A phenylalanine on a helix, just ahead of a run of acidic residues, was the most distinctive feature of the binding site on the colicin D immunity protein domain-containing protein from the Chryseobacterium group. The binder designed against it was an antibody Fv. Nothing here was measured, and every structure and outcome came from prediction.

Target sequence: MNITRRELINICNRFLDDKISKEEIIHFATSVMFDDEDKYECEDEIVEEILAQWDNVHTQSKINTNSIKLLRNALLKMEL

Starting design: VH: QVQLLESGAELARPGASVKLSCKASGYKGTLPVMQWVRQRPGQGLEWIGAINARKGLTRYSQKFKGKATLTADTSSSTASMQLSSLASEDSAVYYCARITEKDSYWGQGTSVTVSS VL: DIQMTQSPSSLSASLGGKVTITCKANQDISNYVAWYQHKPGKGPRLLIYYASDLQSGISSRFSGSGSGRDYSFSISNLEPEDAATYYCLQHIYYTKTFGGGTKLEIK

Here is the predicted structure of the unmutated complex.
Amino acid sequence: MNITRRELINICNRFLDDKISKEEIIHFATSVMFDDEDKYECEDEIVEEILAQWDNVHTQSKINTNSIKLLRNALLKMEL
Amino acid sequence: QVQLLESGAELARPGASVKLSCKASGYKGTLPVMQWVRQRPGQGLEWIGAINARKGLTRYSQKFKGKATLTADTSSSTASMQLSSLASEDSAVYYCARITEKDSYWGQGTSVTVSS
Amino acid sequence: DIQMTQSPSSLSASLGGKVTITCKANQDISNYVAWYQHKPGKGPRLLIYYASDLQSGISSRFSGSGSGRDYSFSISNLEPEDAATYYCLQHIYYTKTFGGGTKLEIK
Repeated sequence: MNITRRELINICNRFLDDKISKEEIIHFATSVMFDDEDKYECEDEIVEEILAQWDNVHTQSKINTNSIKLLRNALLKMEL
Repeated sequence: QVQLLESGAELARPGASVKLSCKASGYKGTLPVMQWVRQRPGQGLEWIGAINARKGLTRYSQKFKGKATLTADTSSSTASMQLSSLASEDSAVYYCARITEKDSYWGQGTSVTVSS
Repeated sequence: DIQMTQSPSSLSASLGGKVTITCKANQDISNYVAWYQHKPGKGPRLLIYYASDLQSGISSRFSGSGSGRDYSFSISNLEPEDAATYYCLQHIYYTKTFGGGTKLEIK
């Protein structure tokens, strides 16, 4: 599975719609960052940096409604 | 399946360092994410840390930051852990492991004894 | 790091009986908990993953349940080979945490 800016936008939208939890976002980020089975591909440095922040106990407070909305909007502008 | 072969037993004095190794075989592609766990005598299992050699990433339990240093050499299929400033509390069996959500593979364990 | 409080620390039970072991996390771990069996001289063996999913090749006498912060592990119809130390493991984050372990003796 290729982890693109579009995939992160989808994850952000699902969080904002209460379809996934903060804990599920963190676990997804951990799964991608520590994947050793070629389940995930991530070639985008911006995406990798966002995943690294989600996979960090010191920055998990940034997984909240306001911050995720700002991130989603920033990603959407980059896709233009 | 993945097989993990650990280095032999270590005897060290307080304040010394030791380097444990774990050779992986039976995997496809790049070296798997390698994890380390210890068990002190009469105590439970303690997760130490993990290394993803492909991505150059390491993670440590807070307790083992500054105590353990994880490295890997993909050309030799070997992960290593250096334990520094050894104390009697570091006497334990040390396991290398590949722990995934649905599987686990463990080495046979390496005994480290720290005595004066 | 997430704390995992496992109870009891030891127990003794009879052949054919049933035992239950619990783990409590200090935060919601969304079922990212596994249960391991550890016997002397062997590496730990995965029994249950994702709170309740039985690992391939593991007897259905082993079961797991729970949600949120509270998780349970049970062994039914106890056999002599079940004597071991059992651990829960949280794996929601990059750092993992074992529970303190439960030593099971079969009397």

Binder residues are marked HC (heavy chain) or LC (light chain) and numbered sequentially along each chain, not by an antibody scheme. Unmarked residues belong to the target.

In the starting model, the phenylalanine, F34, was surrounded by HC V33, HC N52, HC L57, HC R59 and LC Y94. Heavy-chain arginines reached the acidic loop at D36, E37 and D38, while the light chain lay along the helix bearing E23, I26 and H27. This design was the first lead.

Trial 1 combined HC R59→L + LC Y93→W. The arginine, in CDR-H2, had rested on F34 and formed a salt bridge with D55, while the CDR-L3 tyrosine had touched I26 and hydrogen-bonded to Q60. The variant underperformed the start in silico by a wide margin. It could not be placed reliably on the target, so the lost charge and the bulkier ring both remained possible causes.

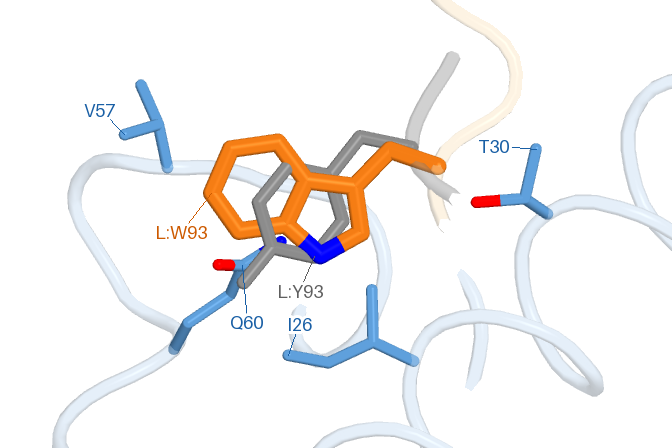
LC Y93→W is shown near I26, T30, V57 and Q60, with the old side chain gray, the new one orange and target residues blue. Here and below, any dashes link polar atoms that lie close in one sampled model; the description keeps to bonds found in a majority of the models.

Trial 2 introduced HC E101→D + LC I92→L. The CDR-H3 glutamate had hydrogen-bonded to H27, and the CDR-L3 isoleucine had lain against E23 with its backbone bonded to H27. This pair outperformed the start in silico and became the current lead. The shorter acid kept its bond to H27, while the leucine gave up the backbone bond and reached I26 as well as E23. Better hydrophobic packing may have helped, although neither mutation was tested alone.

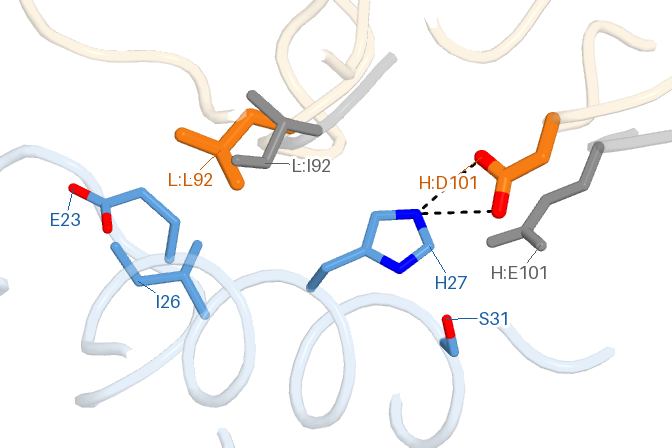
LC I92→L + HC E101→D are shown with E23, I26, H27 and S31.

In trial 3, HC K55→R + LC Y32→F replaced a CDR-H2 lysine that only grazed V32 and M33 and a CDR-L1 tyrosine that leaned on H27. The result was level with the current lead in silico and was not kept. The arginine bonded to the V32 backbone, met M33 and paired with E48, and the phenylalanine stayed on H27. The added contacts thus brought no net benefit.

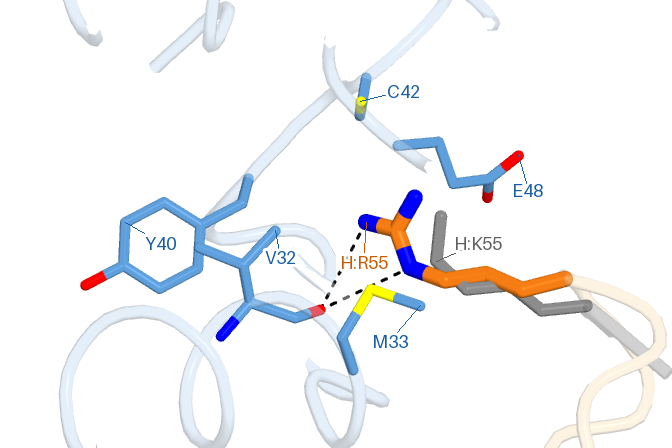
HC K55→R is shown among V32, M33, Y40, C42 and E48.

Trial 4 tested HC R59→F + LC Y94→W, altering the arginine that spanned F34 and D55 and the CDR-L3 tyrosine that covered T30 and F34. In silico, it underperformed the current lead. Both new rings touched F34, and the tryptophan also met D55 and bonded to its backbone. The salt bridge was gone, however, suggesting that extra aromatic surface was a poor substitute for it.

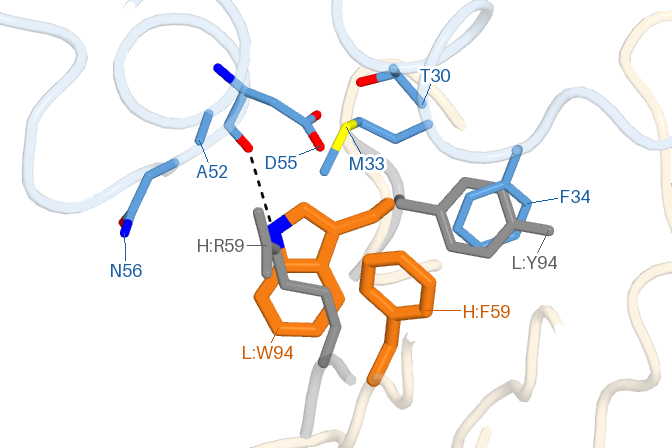
LC Y94→W + HC R59→F are shown with T30, M33, F34, D55 and N56.

The mutations of trial 5 were HC P32→F + HC R98→L. The CDR-H1 proline had brushed D36, and the CDR-H3 arginine had formed salt bridges with D36 and E37. The design underperformed heavily in silico. The binder adopted a different pose, in which neither new residue held a steady contact. Leucine cannot pair with carboxylates, so the acidic loop may have lost its anchor.

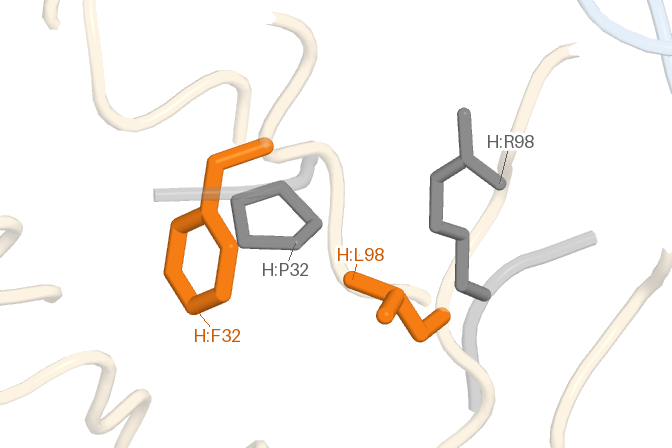
HC R98→L + HC P32→F are shown with the earlier binder laid onto the new pose and no target residue near enough to draw.

Trial 6 changed CDR-L3 through LC L92→H + LC Y94→L, where the leucine had touched E23 and I26 and the tyrosine T30 and F34. It fell well short of the current lead in silico. The histidine engaged E23 and H27 but left I26, the new leucine moved to D55, N56 and V57, and HC D101 lost its bond to H27. Withdrawing from the hydrophobic I26 and F34 probably cost more than the new contacts returned.

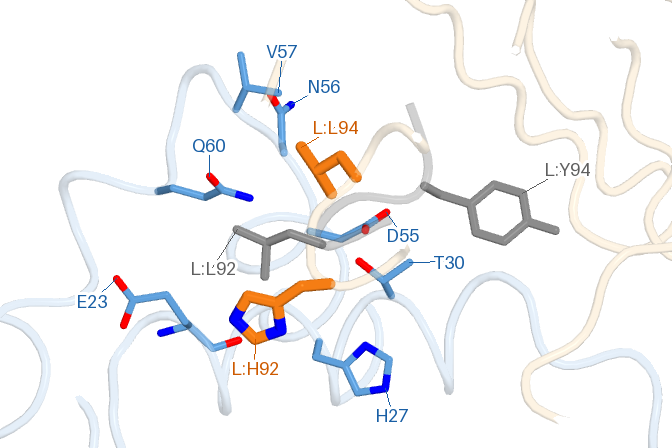
LC L92→H + LC Y94→L are shown with E23, H27, T30, D55, N56 and V57.

For trial 7, HC P32→K + LC Y32→V replaced the proline beside D36 and the tyrosine on H27. The pair underperformed in silico. The lysine formed a salt bridge with D38 and the valine still touched H27, but HC V33 lost its backbone bond to D36 and HC R98 its pairing with E37. The new charge pair may have come at the expense of the existing hold on the loop.

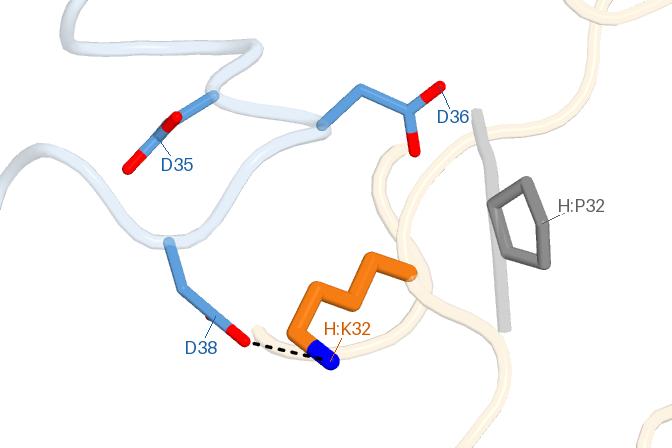
HC P32→K is shown beside D35, D36 and D38.

Trial 8, HC R59→V + HC D101→Q, removed the charges that had faced D55 and H27. The current lead outperformed this variant in silico. Valine retained contact with F34 but could not pair with D55, and glutamine scarcely reached H27. The HC V33 bond to D36 and the HC R98 bridge to E37 also lapsed, so the deficit could have arisen in several places.

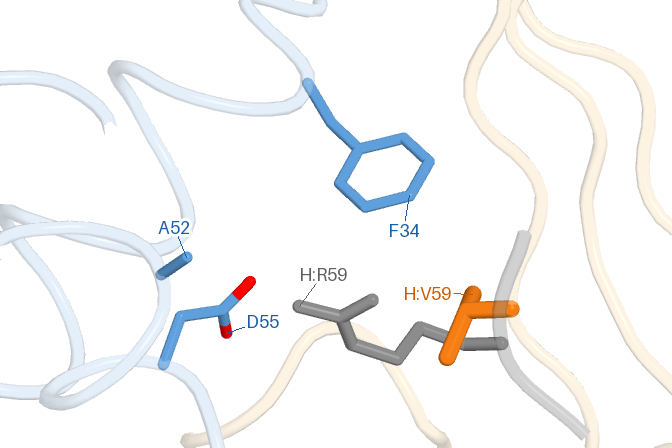
HC R59→V is shown with F34, A52 and D55.

Trial 9 applied LC L92→Y + LC Y93→F. The leucine had sat on E23 and I26, and the tyrosine had lain across I26, D55, N56 and V57 while bonding to Q60. A large in silico underperformance followed, and no dependable pose emerged. Crowding by the new tyrosine or loss of the old one's hydroxyl may have been responsible.

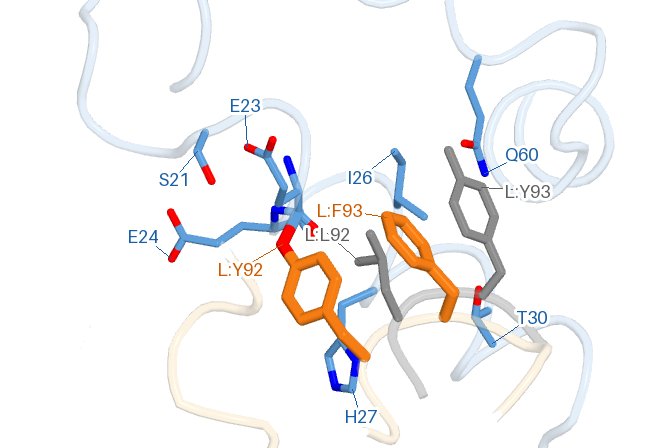
LC Y93→F + LC L92→Y are shown with E23, I26, H27, T30 and Q60.

In trial 10, HC R98→P + LC S30→T replaced the arginine paired with D36 and E37 and a CDR-L1 serine touching E23. This design underperformed severely in silico, and its placement was uncertain. Proline removes the charge and restricts the backbone, which made it the likelier cause, in line with the leucine tried at that position.

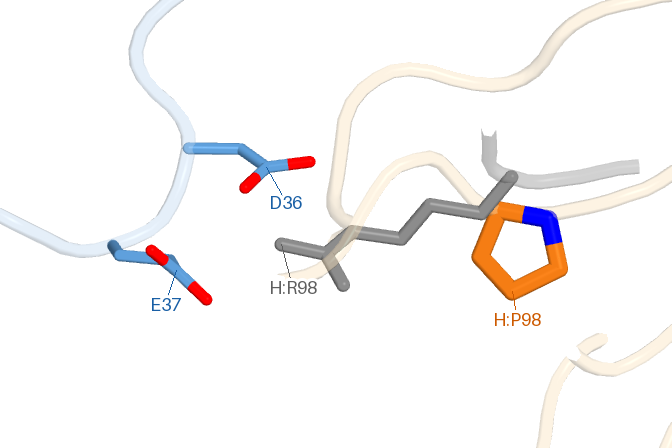
HC R98→P is shown near D36 and E37, with the variant laid onto the earlier design's pose.

Trial 11 brought smaller residues, HC R59→G + LC L92→V, to the positions facing F34 and D55 and facing E23 and I26. It underperformed the current lead in silico. Valine preserved the leucine's contacts and restored the backbone bond to H27, whereas glycine hardly met F34 and offered D55 nothing. As with the other replacements of HC R59, loss of the salt bridge was a plausible explanation.

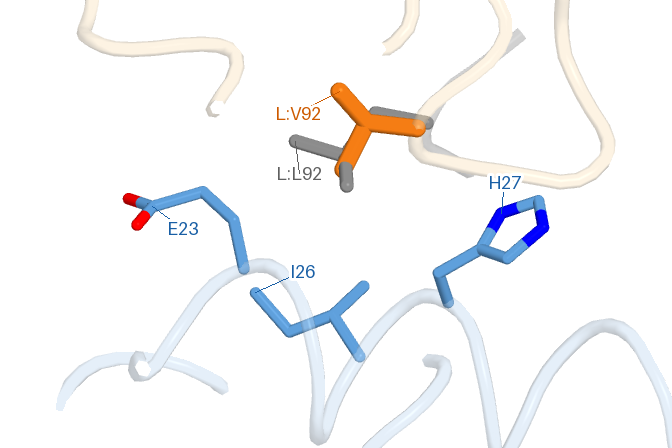
LC L92→V is shown with E23, I26 and H27.

Trial 12 made HC K102→D + LC K96→R, at lysines in CDR-H3 and CDR-L3 that had no steady contact with the target. The variant outperformed the current lead in silico by a large margin and replaced it. Neither new residue held a steady contact either. LC Y94 exchanged its packing on T30 for a backbone hydrogen bond, and LC Y93 lost its bond to Q60. These shifts did not explain the gain, which may have come from the way the two loops were supported.

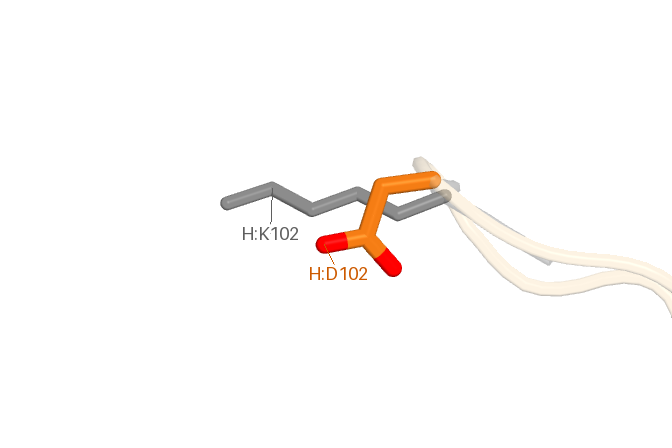
HC K102→D is shown with no target residue near enough to draw.

Trial 13 paired HC P32→S + LC Y32→F, again at the proline near D36 and the tyrosine on H27. In silico, it underperformed the new lead substantially. The phenylalanine stayed on H27 and the serine made no lasting contact. Despite gaining other polar contacts, the heavy chain lost the links from HC V33 to D36, HC K55 to E48 and HC R98 to E37. The proline may have been holding CDR-H1 in shape.

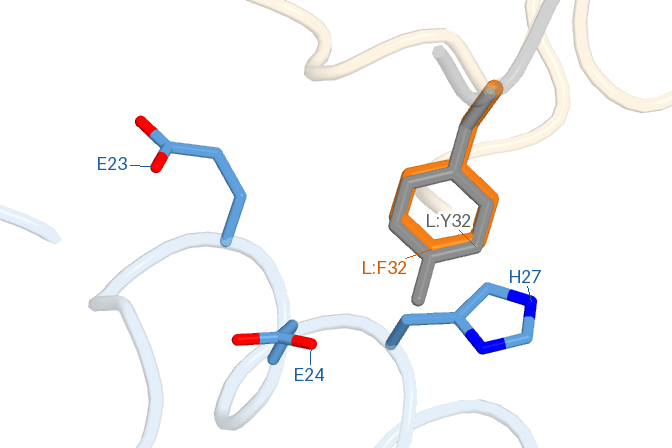
LC Y32→F is shown with E23, E24 and H27.

Trial 14 combined HC D103→K + LC Y32→F, changing a CDR-H3 aspartate without steady target contact and the same tyrosine on H27. The current lead far outperformed it in silico. The lysine made no steady contact, the phenylalanine remained on H27, and LC Y93 and LC Y94 reverted to their earlier interactions with Q60 and T30. The charge reversal may have unsettled CDR-H3. The tyrosine hydroxyl may also have mattered more in this lead than in trial 3.

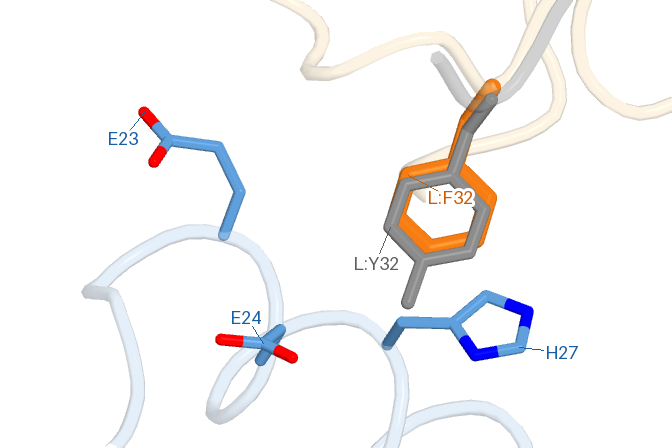
LC Y32→F is shown beside E23, E24 and H27.

Trial 15 tested HC K55→V + LC Y32→N. In the current lead, the lysine lay on M33 and paired with E48, while the tyrosine covered H27. The variant underperformed markedly in silico and yielded no trustworthy pose. It lacked both the long cation and the aromatic ring, and their contributions could not be separated.

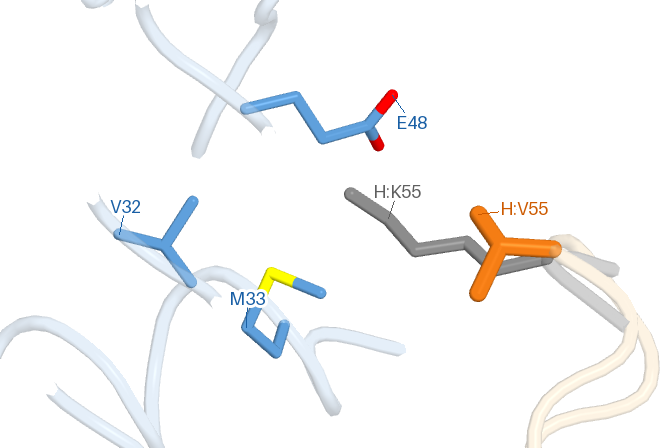
HC K55→V is shown near V32, M33 and E48, with the variant laid onto the earlier design's pose.

The best design overall was that of trial 12, carrying HC E101→D + HC K102→D + LC I92→L + LC K96→R. It far outperformed the start in silico, and its interface was predicted with confidence.

Final design: VH: QVQLLESGAELARPGASVKLSCKASGYKGTLPVMQWVRQRPGQGLEWIGAINARKGLTRYSQKFKGKATLTADTSSSTASMQLSSLASEDSAVYYCARITDDDSYWGQGTSVTVSS VL: DIQMTQSPSSLSASLGGKVTITCKANQDISNYVAWYQHKPGKGPRLLIYYASDLQSGISSRFSGSGSGRDYSFSISNLEPEDAATYYCLQHLYYTRTFGGGTKLEIK

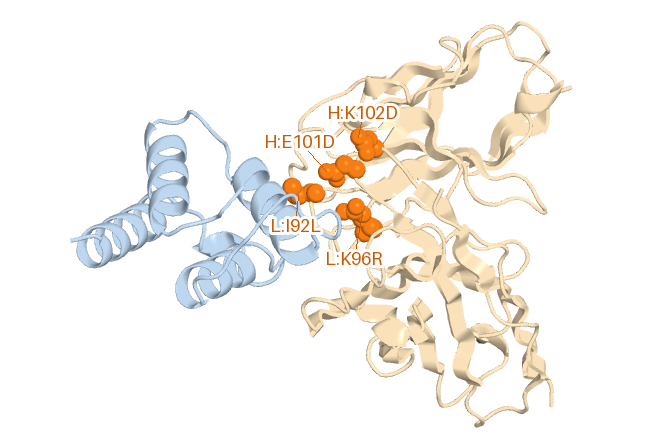
The final complex is shown with the target pale blue, the binder pale orange and side chains that differ from the start as orange spheres.

Taken together, the predictions favored a binder that enclosed F34 and met the surrounding acids with long, positive side chains. HC V33, HC L57 and LC Y94 supplied packing around F34. Arginine was preferred at HC 59, for F34 and D55, and at HC 98, for D36 and E37, while HC R54 paired with D38 and a lysine or arginine at HC 55 could reach E48. Along the helix, the favored arrangement placed aspartate at HC 101 and tyrosine at LC 32 against H27, with LC L92 and LC Y93 over I26. Behind the interface, it included HC D102 and LC R96, which succeeded as a pair, and retained HC P32 and HC D103.

The predictions disfavored designs that neutralized HC R59 or HC R98, replaced HC P32, put a ring at LC 92 or exchanged the CDR-L3 tyrosines. Because every mutation came with a partner, these preferences were inferences about individual positions, and additional contacts alone were no guide to better predicted binding.